# Minibinder variants against Carboxydocella thymidylate kinase

The target is thymidylate kinase from Carboxydocella.

Target sequence: MRTGKFIVFEGPDGAGKSTVLQEITSKLQQTGVSYLTTREPGGTREGQLLRELLLRTDYEWCGEAEAFLYCADRVQHVRRLILPALAEGKIVLSDRYYYSTLAYQGYGRGWNLTFLRQINQMATLGVEPDLVFLFDIEPELGLSRVKKNRQGQAPDRLEQEELAFHQRVRQGYLELAREQNWEIIDGSRDLAEVVDSVWQILQQRMRENENI

Starting minibinder sequence: MKSAAERLAEVISEAFRYLRENPGLSRDESVEAIYDMLRERVPELSEDEADLFARLIVRIEALSR

Modelled complex:
Amino acid sequence: MRTGKFIVFEGPDGAGKSTVLQEITSKLQQTGVSYLTTREPGGTREGQLLRELLLRTDYEWCGEAEAFLYCADRVQHVRRLILPALAEGKIVLSDRYYYSTLAYQGYGRGWNLTFLRQINQMATLGVEPDLVFLFDIEPELGLSRVKKNRQGQAPDRLEQEELAFHQRVRQGYLELAREQNWEIIDGSRDLAEVVDSVWQILQQRMRENENI
Amino acid sequence: MKSAAERLAEVISEAFRYLRENPGLSRDESVEAIYDMLRERVPELSEDEADLFARLIVRIEALSR
Repeated sequence: MRTGKFIVFEGPDGAGKSTVLQEITSKLQQTGVSYLTTREPGGTREGQLLRELLLRTDYEWCGEAEAFLYCADRVQHVRRLILPALAEGKIVLSDRYYYSTLAYQGYGRGWNLTFLRQINQMATLGVEPDLVFLFDIEPELGLSRVKKNRQGQAPDRLEQEELAFHQRVRQGYLELAREQNWEIIDGSRDLAEVVDSVWQILQQRMRENENI
Repeated sequence: MKSAAERLAEVISEAFRYLRENPGLSRDESVEAIYDMLRERVPELSEDEADLFARLIVRIEALSR
């Protein structure tokens, strides 16, 4: 029986997701609670190799191969790291999960969502998170936070296409959040306020589990 | 000497090509062929890992048709 809690952080770059996760990790460390922070892709030693293959510009992956690489990383992650940690009673906090594939490859790039769900049923081994935080931000603001040196410049054609892509990704994330009752976090808010909100929700969920 | 990551990249490409070139194989025949490729070329994979990867490749190829 699984005794730990599986917590997933989702959202686009520039929404503060990673920074908030770091702050939450610091708070967890202070409590003495047993926890593990991880990410996808690249959450395991073997997954680091798969992440490298996905990110290298000297490889051009067809859609099937790219889909395989994400799934291979995910099943390694679930089997070798997530499931054992949950069985030990740890709180597992993952930076991304298969919802990123649905949002980016599905809604963003137009891949078939039924296909993506089917392959991820296999890749996740049926493991679903207990809590998902979606860090939501207007795409233009998120992109500007990632690109510090772009102040005052009009976007070129490639940047306009990038914005449209991220608009589709955001819409996809919001639809997923509605379907599964995720906690939606406004990524444009002050960092300290966001951290406090996430921490309070996490603490509430940990206390609810104590009575079992 | 090629890294495990580079050898895996080559096998992935070869595996999808092989399946496209051999559409008459049964599912079990396909899984066995890809499993053998993975084990031979990427011995760092355990038997369970290679089996799961082979099944993923075959399923992804089948669903992508």

All structures are computer models, and the effects on binding are predicted from them rather than measured.

## The helix faces around target Phe68

The first variant changes binder Ile12 to Thr and Leu56 to Arg, and it ranks far worse than the starting design, which remains the template. In the template, Ile12 lies against target Trp61, Ala65, Phe68 and Leu69, while Leu56 meets target Phe68, Cys71 and Met122. The variant cannot be placed reliably, so its contacts are unknown. A hydroxyl and a positive charge probably suit this nonpolar surface poorly, though their effects cannot be separated.

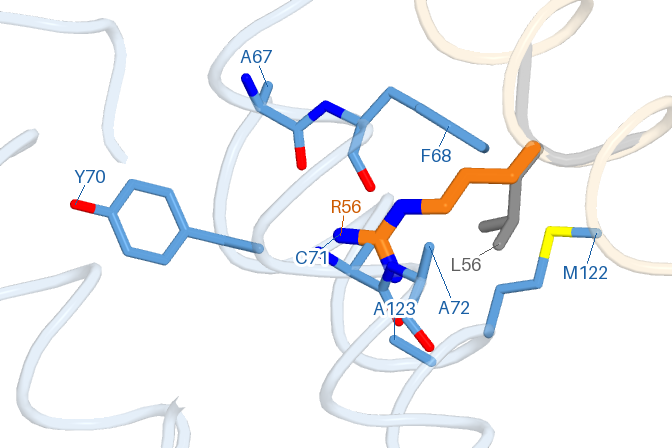
Leu56 to Arg is overlaid on the template's pose, with the old side chain gray, the new one orange, and target residues including Phe68, Cys71 and Met122 blue. Each close-up shows one of several predicted models, with close polar atoms joined by dashes; the text follows the consensus of the predictions, so the two can differ.

With binder Ala5 to Asp, Ala9 to Ile and Ser64 to His, the modelled interaction gets much weaker. The template's Ala5 touches target Leu49 and Leu53, its Ala9 touches target Tyr59 and Trp61, and its Ser64 hydrogen-bonds to target Glu64. No dependable binding arrangement emerges for the variant. A carboxylate beside leucines could be responsible, as could extra bulk where small residues sat.

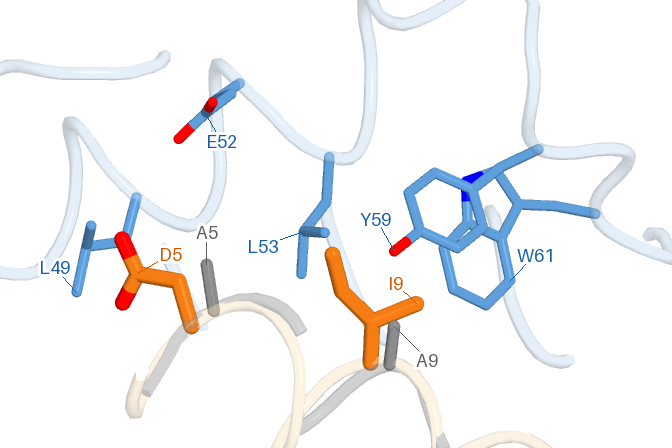
Ala9 to Ile and Ala5 to Asp are laid onto the template's pose beside target Leu49, Leu53, Tyr59 and Trp61.

Changing binder Ala4 to Phe and Ile57 to Met gives a variant that ranks far better. In helix 1, Ala4 only grazes target Leu49, whereas the phenyl ring reaches target Glu46, Leu49 and Leu50. In helix 3, Met57 rests on target Phe68 just as Ile did. Elsewhere, binder Glu44 gains a backbone hydrogen bond to target Arg80 and binder Leu56 reaches target Ile119, while binder Ser64 loses its hydrogen bond. Covering more nonpolar surface with the ring is a plausible benefit, but neither mutation is tested alone. Both enter the template.

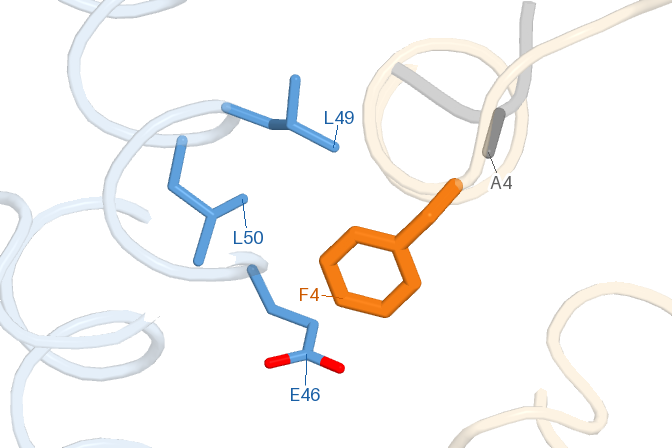
Ala4 to Phe is shown with target Glu46, Leu49 and Leu50.

The next variant combines binder Ile12 to Met, Glu49 to His and Arg59 to Trp, and ranks much worse. Beforehand, Ile12 contacts target Ala65, Phe68 and Leu69, Glu49 forms a salt bridge with target Arg80, and Arg59 leans on target Met122. Afterwards, the binder's position is uncertain. His cannot supply the negative charge for that bridge, and the other new side chains may fit poorly as well.

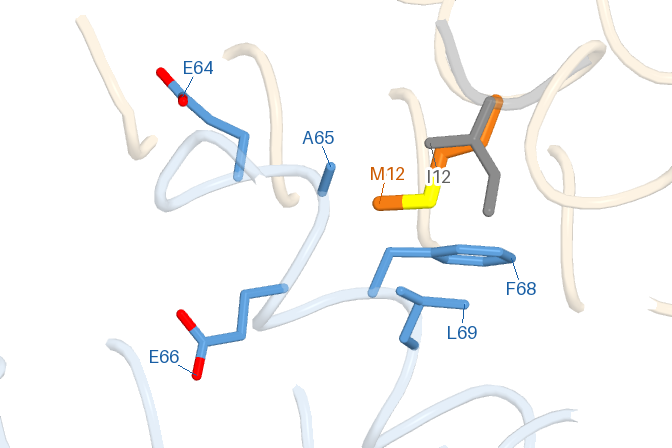
Ile12 to Met is superimposed on the template's pose near target Ala65, Phe68 and Leu69.

## Helix 3 and its neighbours, from target Gln76 to Met122

Binder Phe53 to Tyr, made alone, strengthens the modelled interaction. Phe53 sits against target Phe68, Ala72, Val75 and Gln76. Tyr keeps the packing on Phe68, Ala72 and Val75, and adds hydrogen bonds to Gln76 and the backbone of Ala72. The site appears to suit a ring that covers nonpolar surface while bringing a hydroxyl to nearby polar partners. Tyr53 is carried forward.

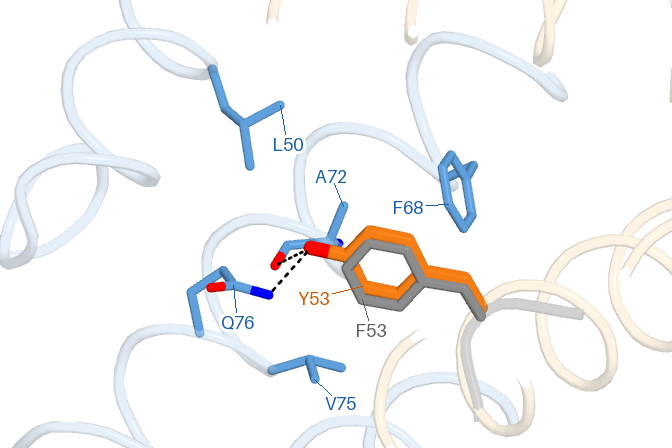
Phe53 to Tyr appears among target Phe68, Ala72, Val75 and Gln76.

Binder Arg59 to Ala together with Ser64 to Ala ranks far worse. In this template, Arg59 hydrogen-bonds to target Gln118 and touches target Met122, and Ala keeps only the Met122 contact. Binder position 64 touches target Glu64 as either Ser or Ala. Losing the long, polar arginine may be the cost, although a contribution from the serine cannot be excluded.

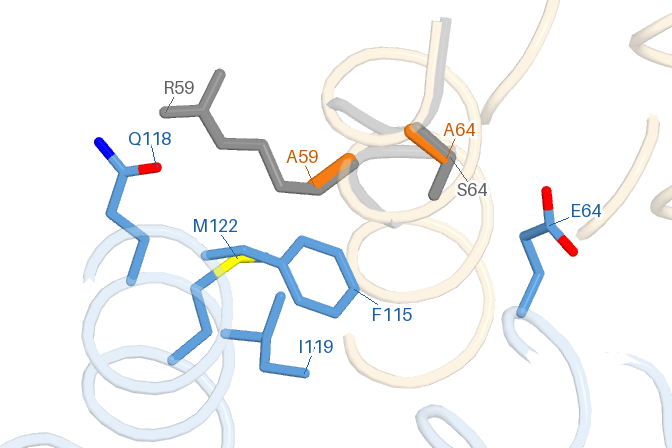
Arg59 to Ala and Ser64 to Ala are drawn with target Glu64, Gln118 and Met122.

A variant carrying binder Ile12 to Leu, Tyr18 to Phe and Asp48 to Glu ranks better. Leu12 keeps the same target partners, Ala65, Phe68 and Leu69, and position 18 has no consistent contact in either form. Glu48 only brushes target Arg79, giving up the salt bridge that Asp made.

New contacts form between binder Ala5 and target Leu50, binder Leu8 and target Phe68, and binder Glu49 and target Arg79. Meanwhile, binder Phe4 loses target Leu49 and binder Phe16 loses target Phe68. These mixed shifts do not clearly explain the gain or tie it to one mutation. All three join the template.

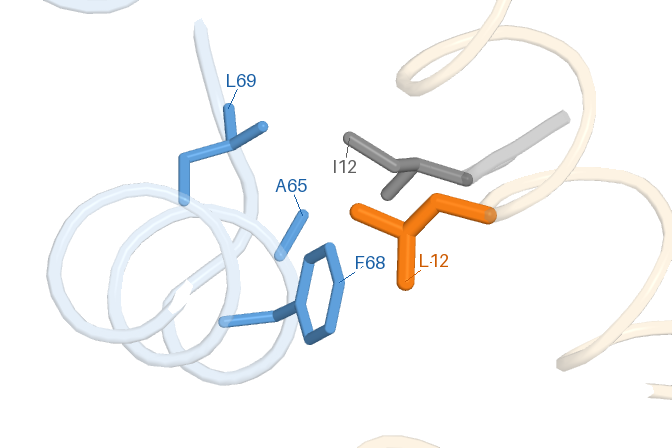
Ile12 to Leu is shown against target Ala65, Phe68 and Leu69.

The modelled interaction weakens sharply with binder Arg59 to Leu, Ile60 to Val and Ser64 to Glu. In the template, Arg59 touches target Met122, Ile60 fits among target Glu64, Phe68, Phe115 and Ile119, and Ser64 adjoins target Glu64. The variant has no trustworthy placement. Val may underfill its site, and the binder's new glutamate may repel the target's.

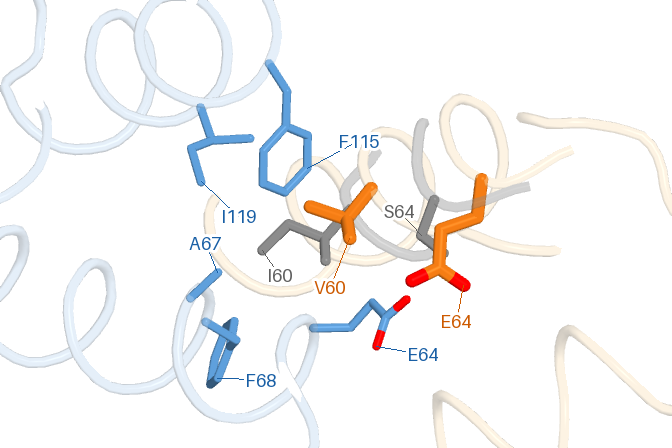
Ile60 to Val and Ser64 to Glu are overlaid on the template's pose near target Glu64, Phe68, Phe115 and Ile119.

## The central patch and the loop beside target Arg80

Binder Leu8 to Ile and Leu45 to Ile together rank much worse. Leu8 packs against target Phe68, which Ile8 hardly reaches. In the loop, Leu45 lightly touches target Gln76 and Arg80, while Ile45 makes no lasting contact. Binder Leu12 also loses target Leu69. Since Leu and Ile are equal in size, branching closer to the backbone probably disturbs the fit at one or both positions.

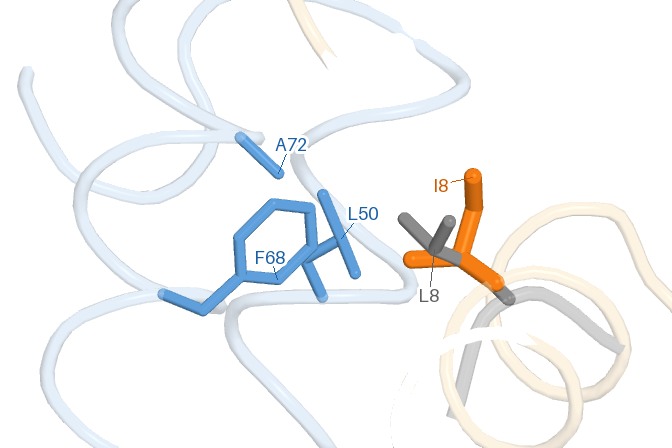
Leu8 to Ile is drawn beside target Leu50, Phe68 and Ala72.

Mutating binder Tyr53 to Leu makes the modelled interaction far weaker. Leu still meets target Phe68, Ala72 and Val75, but the hydrogen bonds to Ala72 and Gln76 disappear. Packing is also lost between binder Ala9 and target Trp61, binder Leu12 and target Leu69, and binder Glu49 and target Arg79. Nonpolar contact alone seems a poor substitute for the hydroxyl-bearing ring.

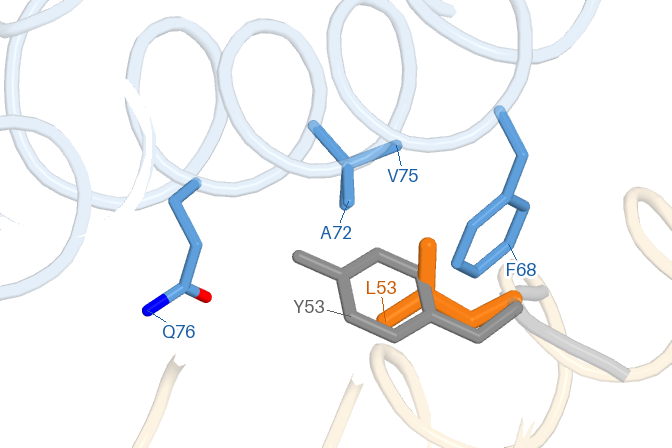
Tyr53 to Leu is shown with target Phe68, Ala72, Val75 and Gln76.

Pairing binder Glu44 to Asp with Arg59 to Phe yields a far worse ranking. Asp44 only skims target Arg80, without the backbone hydrogen bond of Glu44. Phe59 lies on target Gln118 and Ile119 instead of Met122. The ring's new contacts apparently fail to offset what is lost, though either mutation could dominate.

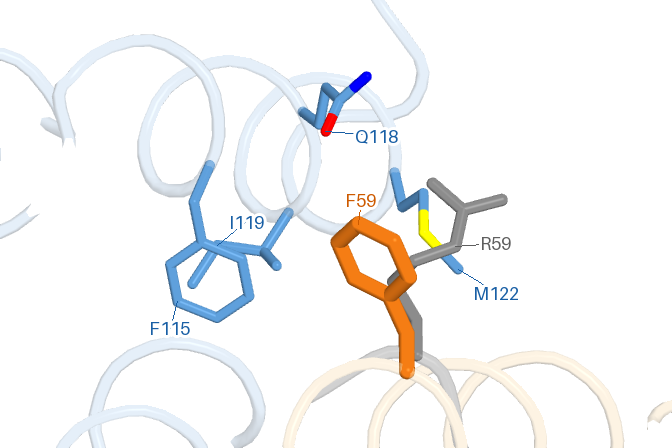
Arg59 to Phe appears beside target Phe115, Gln118, Ile119 and Met122.

Binder Tyr53 to Met ranks far below the template. Like Leu, Met preserves contact with target Phe68, Ala72 and Val75 but lacks the tyrosine's hydrogen bonds, and binder Glu49 again stops packing against target Arg79. Taken with the Phe and Leu results, this suggests that the hydroxyl matters, perhaps helped by a rigid ring that holds it in place.

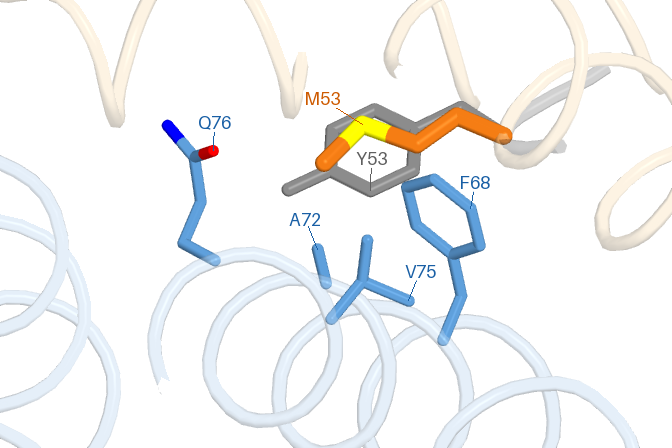
Tyr53 to Met is drawn among target Phe68, Ala72, Val75 and Gln76.

## Along helices 1 and 3

When binder Ala9 to Leu, Phe16 to His and Leu56 to Ile are combined, the modelled interaction gets much weaker. In the template, Ala9 touches target Trp61, Phe16 covers target Glu64 and Ala65, and Leu56 nestles among target Phe68, Cys71, Ile119 and Met122. The variant's model is too uncertain to show contacts. Crowding at position 9, greater polarity at 16 and altered branching at 56 are all possible causes.

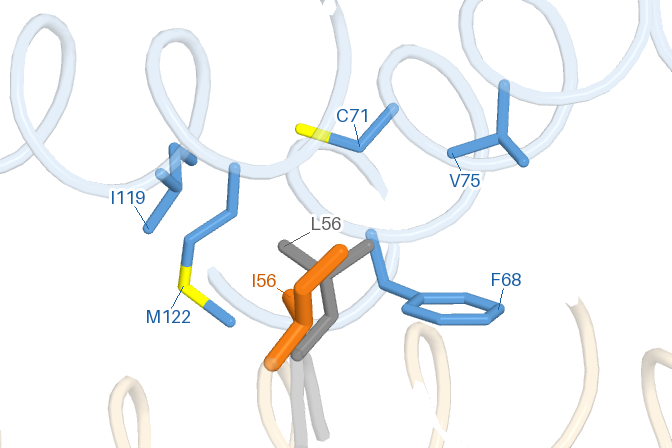
Leu56 to Ile is laid onto the template's pose with target Phe68, Cys71, Ile119 and Met122.

The variant with binder Glu6 to Tyr, Leu52 to Ile and Ile60 to Thr ranks far worse. Glu6 has no regular partner, and Tyr6 makes only glancing contact with target Leu53. Ile52 keeps target Val75 but loses Met122, while Thr60 keeps target Glu64 and Phe68 but loses Phe115 and Ile119. Reduced coverage of the target's nonpolar surface is the likely explanation.

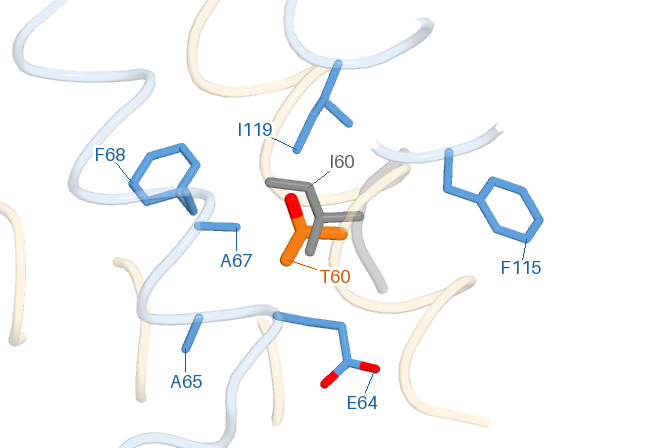
Ile60 to Thr is shown near target Glu64, Phe68, Phe115 and Ile119.

Binder Phe16 to Trp plus Leu63 to Ala greatly weakens the modelled interaction. The template sets Phe16 against target Glu64 and Ala65, and Leu63 against target Phe115. The variant finds no convincing orientation. The larger ring may not fit, and Ala may be too short to cover Phe115.

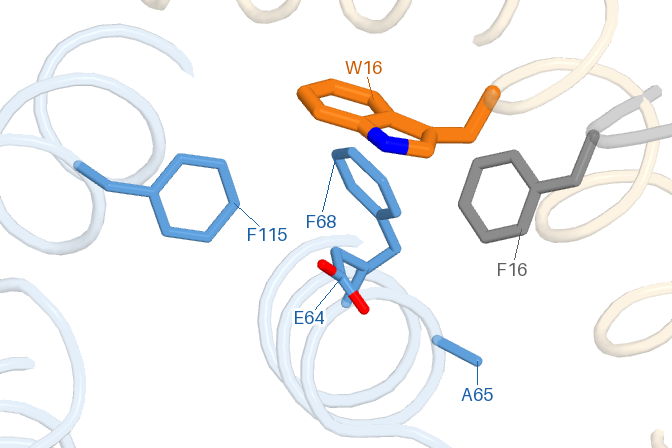
Phe16 to Trp is drawn with target Glu64, Ala65, Phe68 and Phe115.

Introducing binder Phe16 to Arg, Glu48 to Pro and Tyr53 to Trp also ranks much worse. In the template, Phe16 meets target Glu64 and Ala65, Glu48 just reaches target Arg79, and Tyr53 hydrogen-bonds to target Ala72 and Gln76. No reliable contacts can be assigned to the replacements. Pro can distort a helix, Trp lacks the hydroxyl, and Arg puts a charge in place of a nonpolar ring, so any of them could contribute.

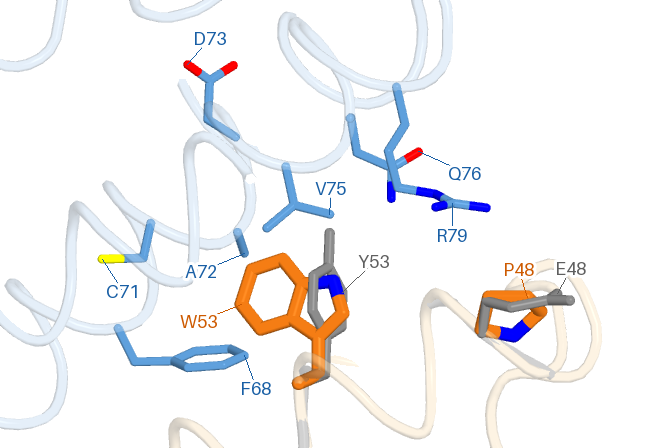
Tyr53 to Trp and Glu48 to Pro are superimposed on the template's pose near target Phe68, Ala72, Gln76 and Arg79.

With binder Ala5 to Ile and Glu49 to Arg, the modelled interaction becomes far weaker. The template's Ala5 lies close against target Leu49 and Leu50, and its Glu49 forms salt bridges with target Arg79 and Arg80. Where the variant sits is unresolved. Reversing the charge probably turns attraction into repulsion, and Ile may crowd the target's leucines.

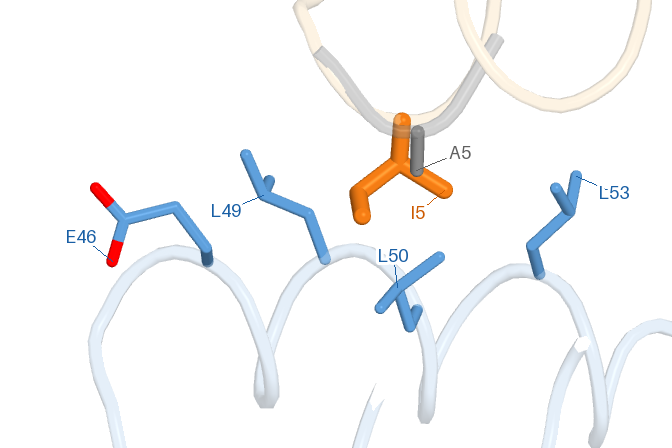
Ala5 to Ile is overlaid on the template's pose beside target Glu46, Leu49, Leu50 and Leu53.

## The whole interface

The best design carries Ala4 to Phe, Ile12 to Leu, Tyr18 to Phe, Asp48 to Glu, Phe53 to Tyr and Ile57 to Met. It ranks far better than the starting design, and its interface is predicted with confidence.

Final minibinder sequence: MKSFAERLAEVLSEAFRFLRENPGLSRDESVEAIYDMLRERVPELSEEEADLYARLMVRIEALSR

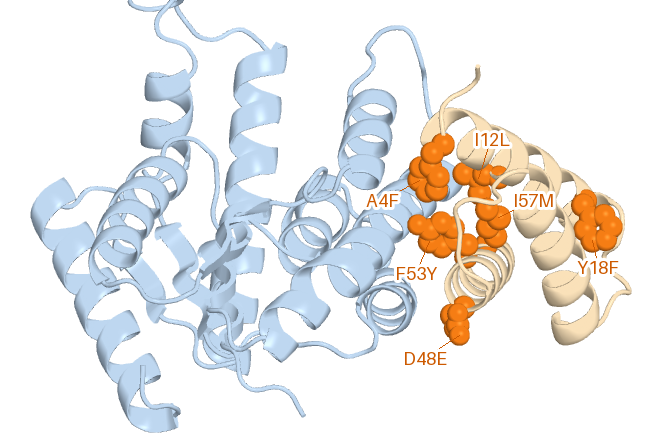
The final complex shows the target in pale blue and the binder in pale orange, with side chains that differ from the start as orange spheres.

The predictions favor a nonpolar face around target Phe68, built from binder Leu8, Leu12, Tyr53, Leu56, Met57 and Ile60. Binder Leu52, Leu56, Ile60 and Leu63 cover the adjoining patch of target Phe115, Ile119 and Met122. The clearest single preference is Tyr at binder position 53, where it both packs and hydrogen-bonds and outranks Phe, Leu and Met.

The other preferences come from combined mutations and are less certain. On the binder, they are Phe at 4 and 16, small residues at 5 and 9, Arg at 59, Ser at 64, Glu at 44 in the loop, and a negative charge at 49 facing target Arg79 and Arg80. The predictions argue against putting polar or charged groups in the nonpolar face, placing like charges opposite the target's arginines or its Glu64, and shortening the side chains that reach target Phe115. Even Leu to Ile deserves caution, since every variant containing that mutation ranks far worse.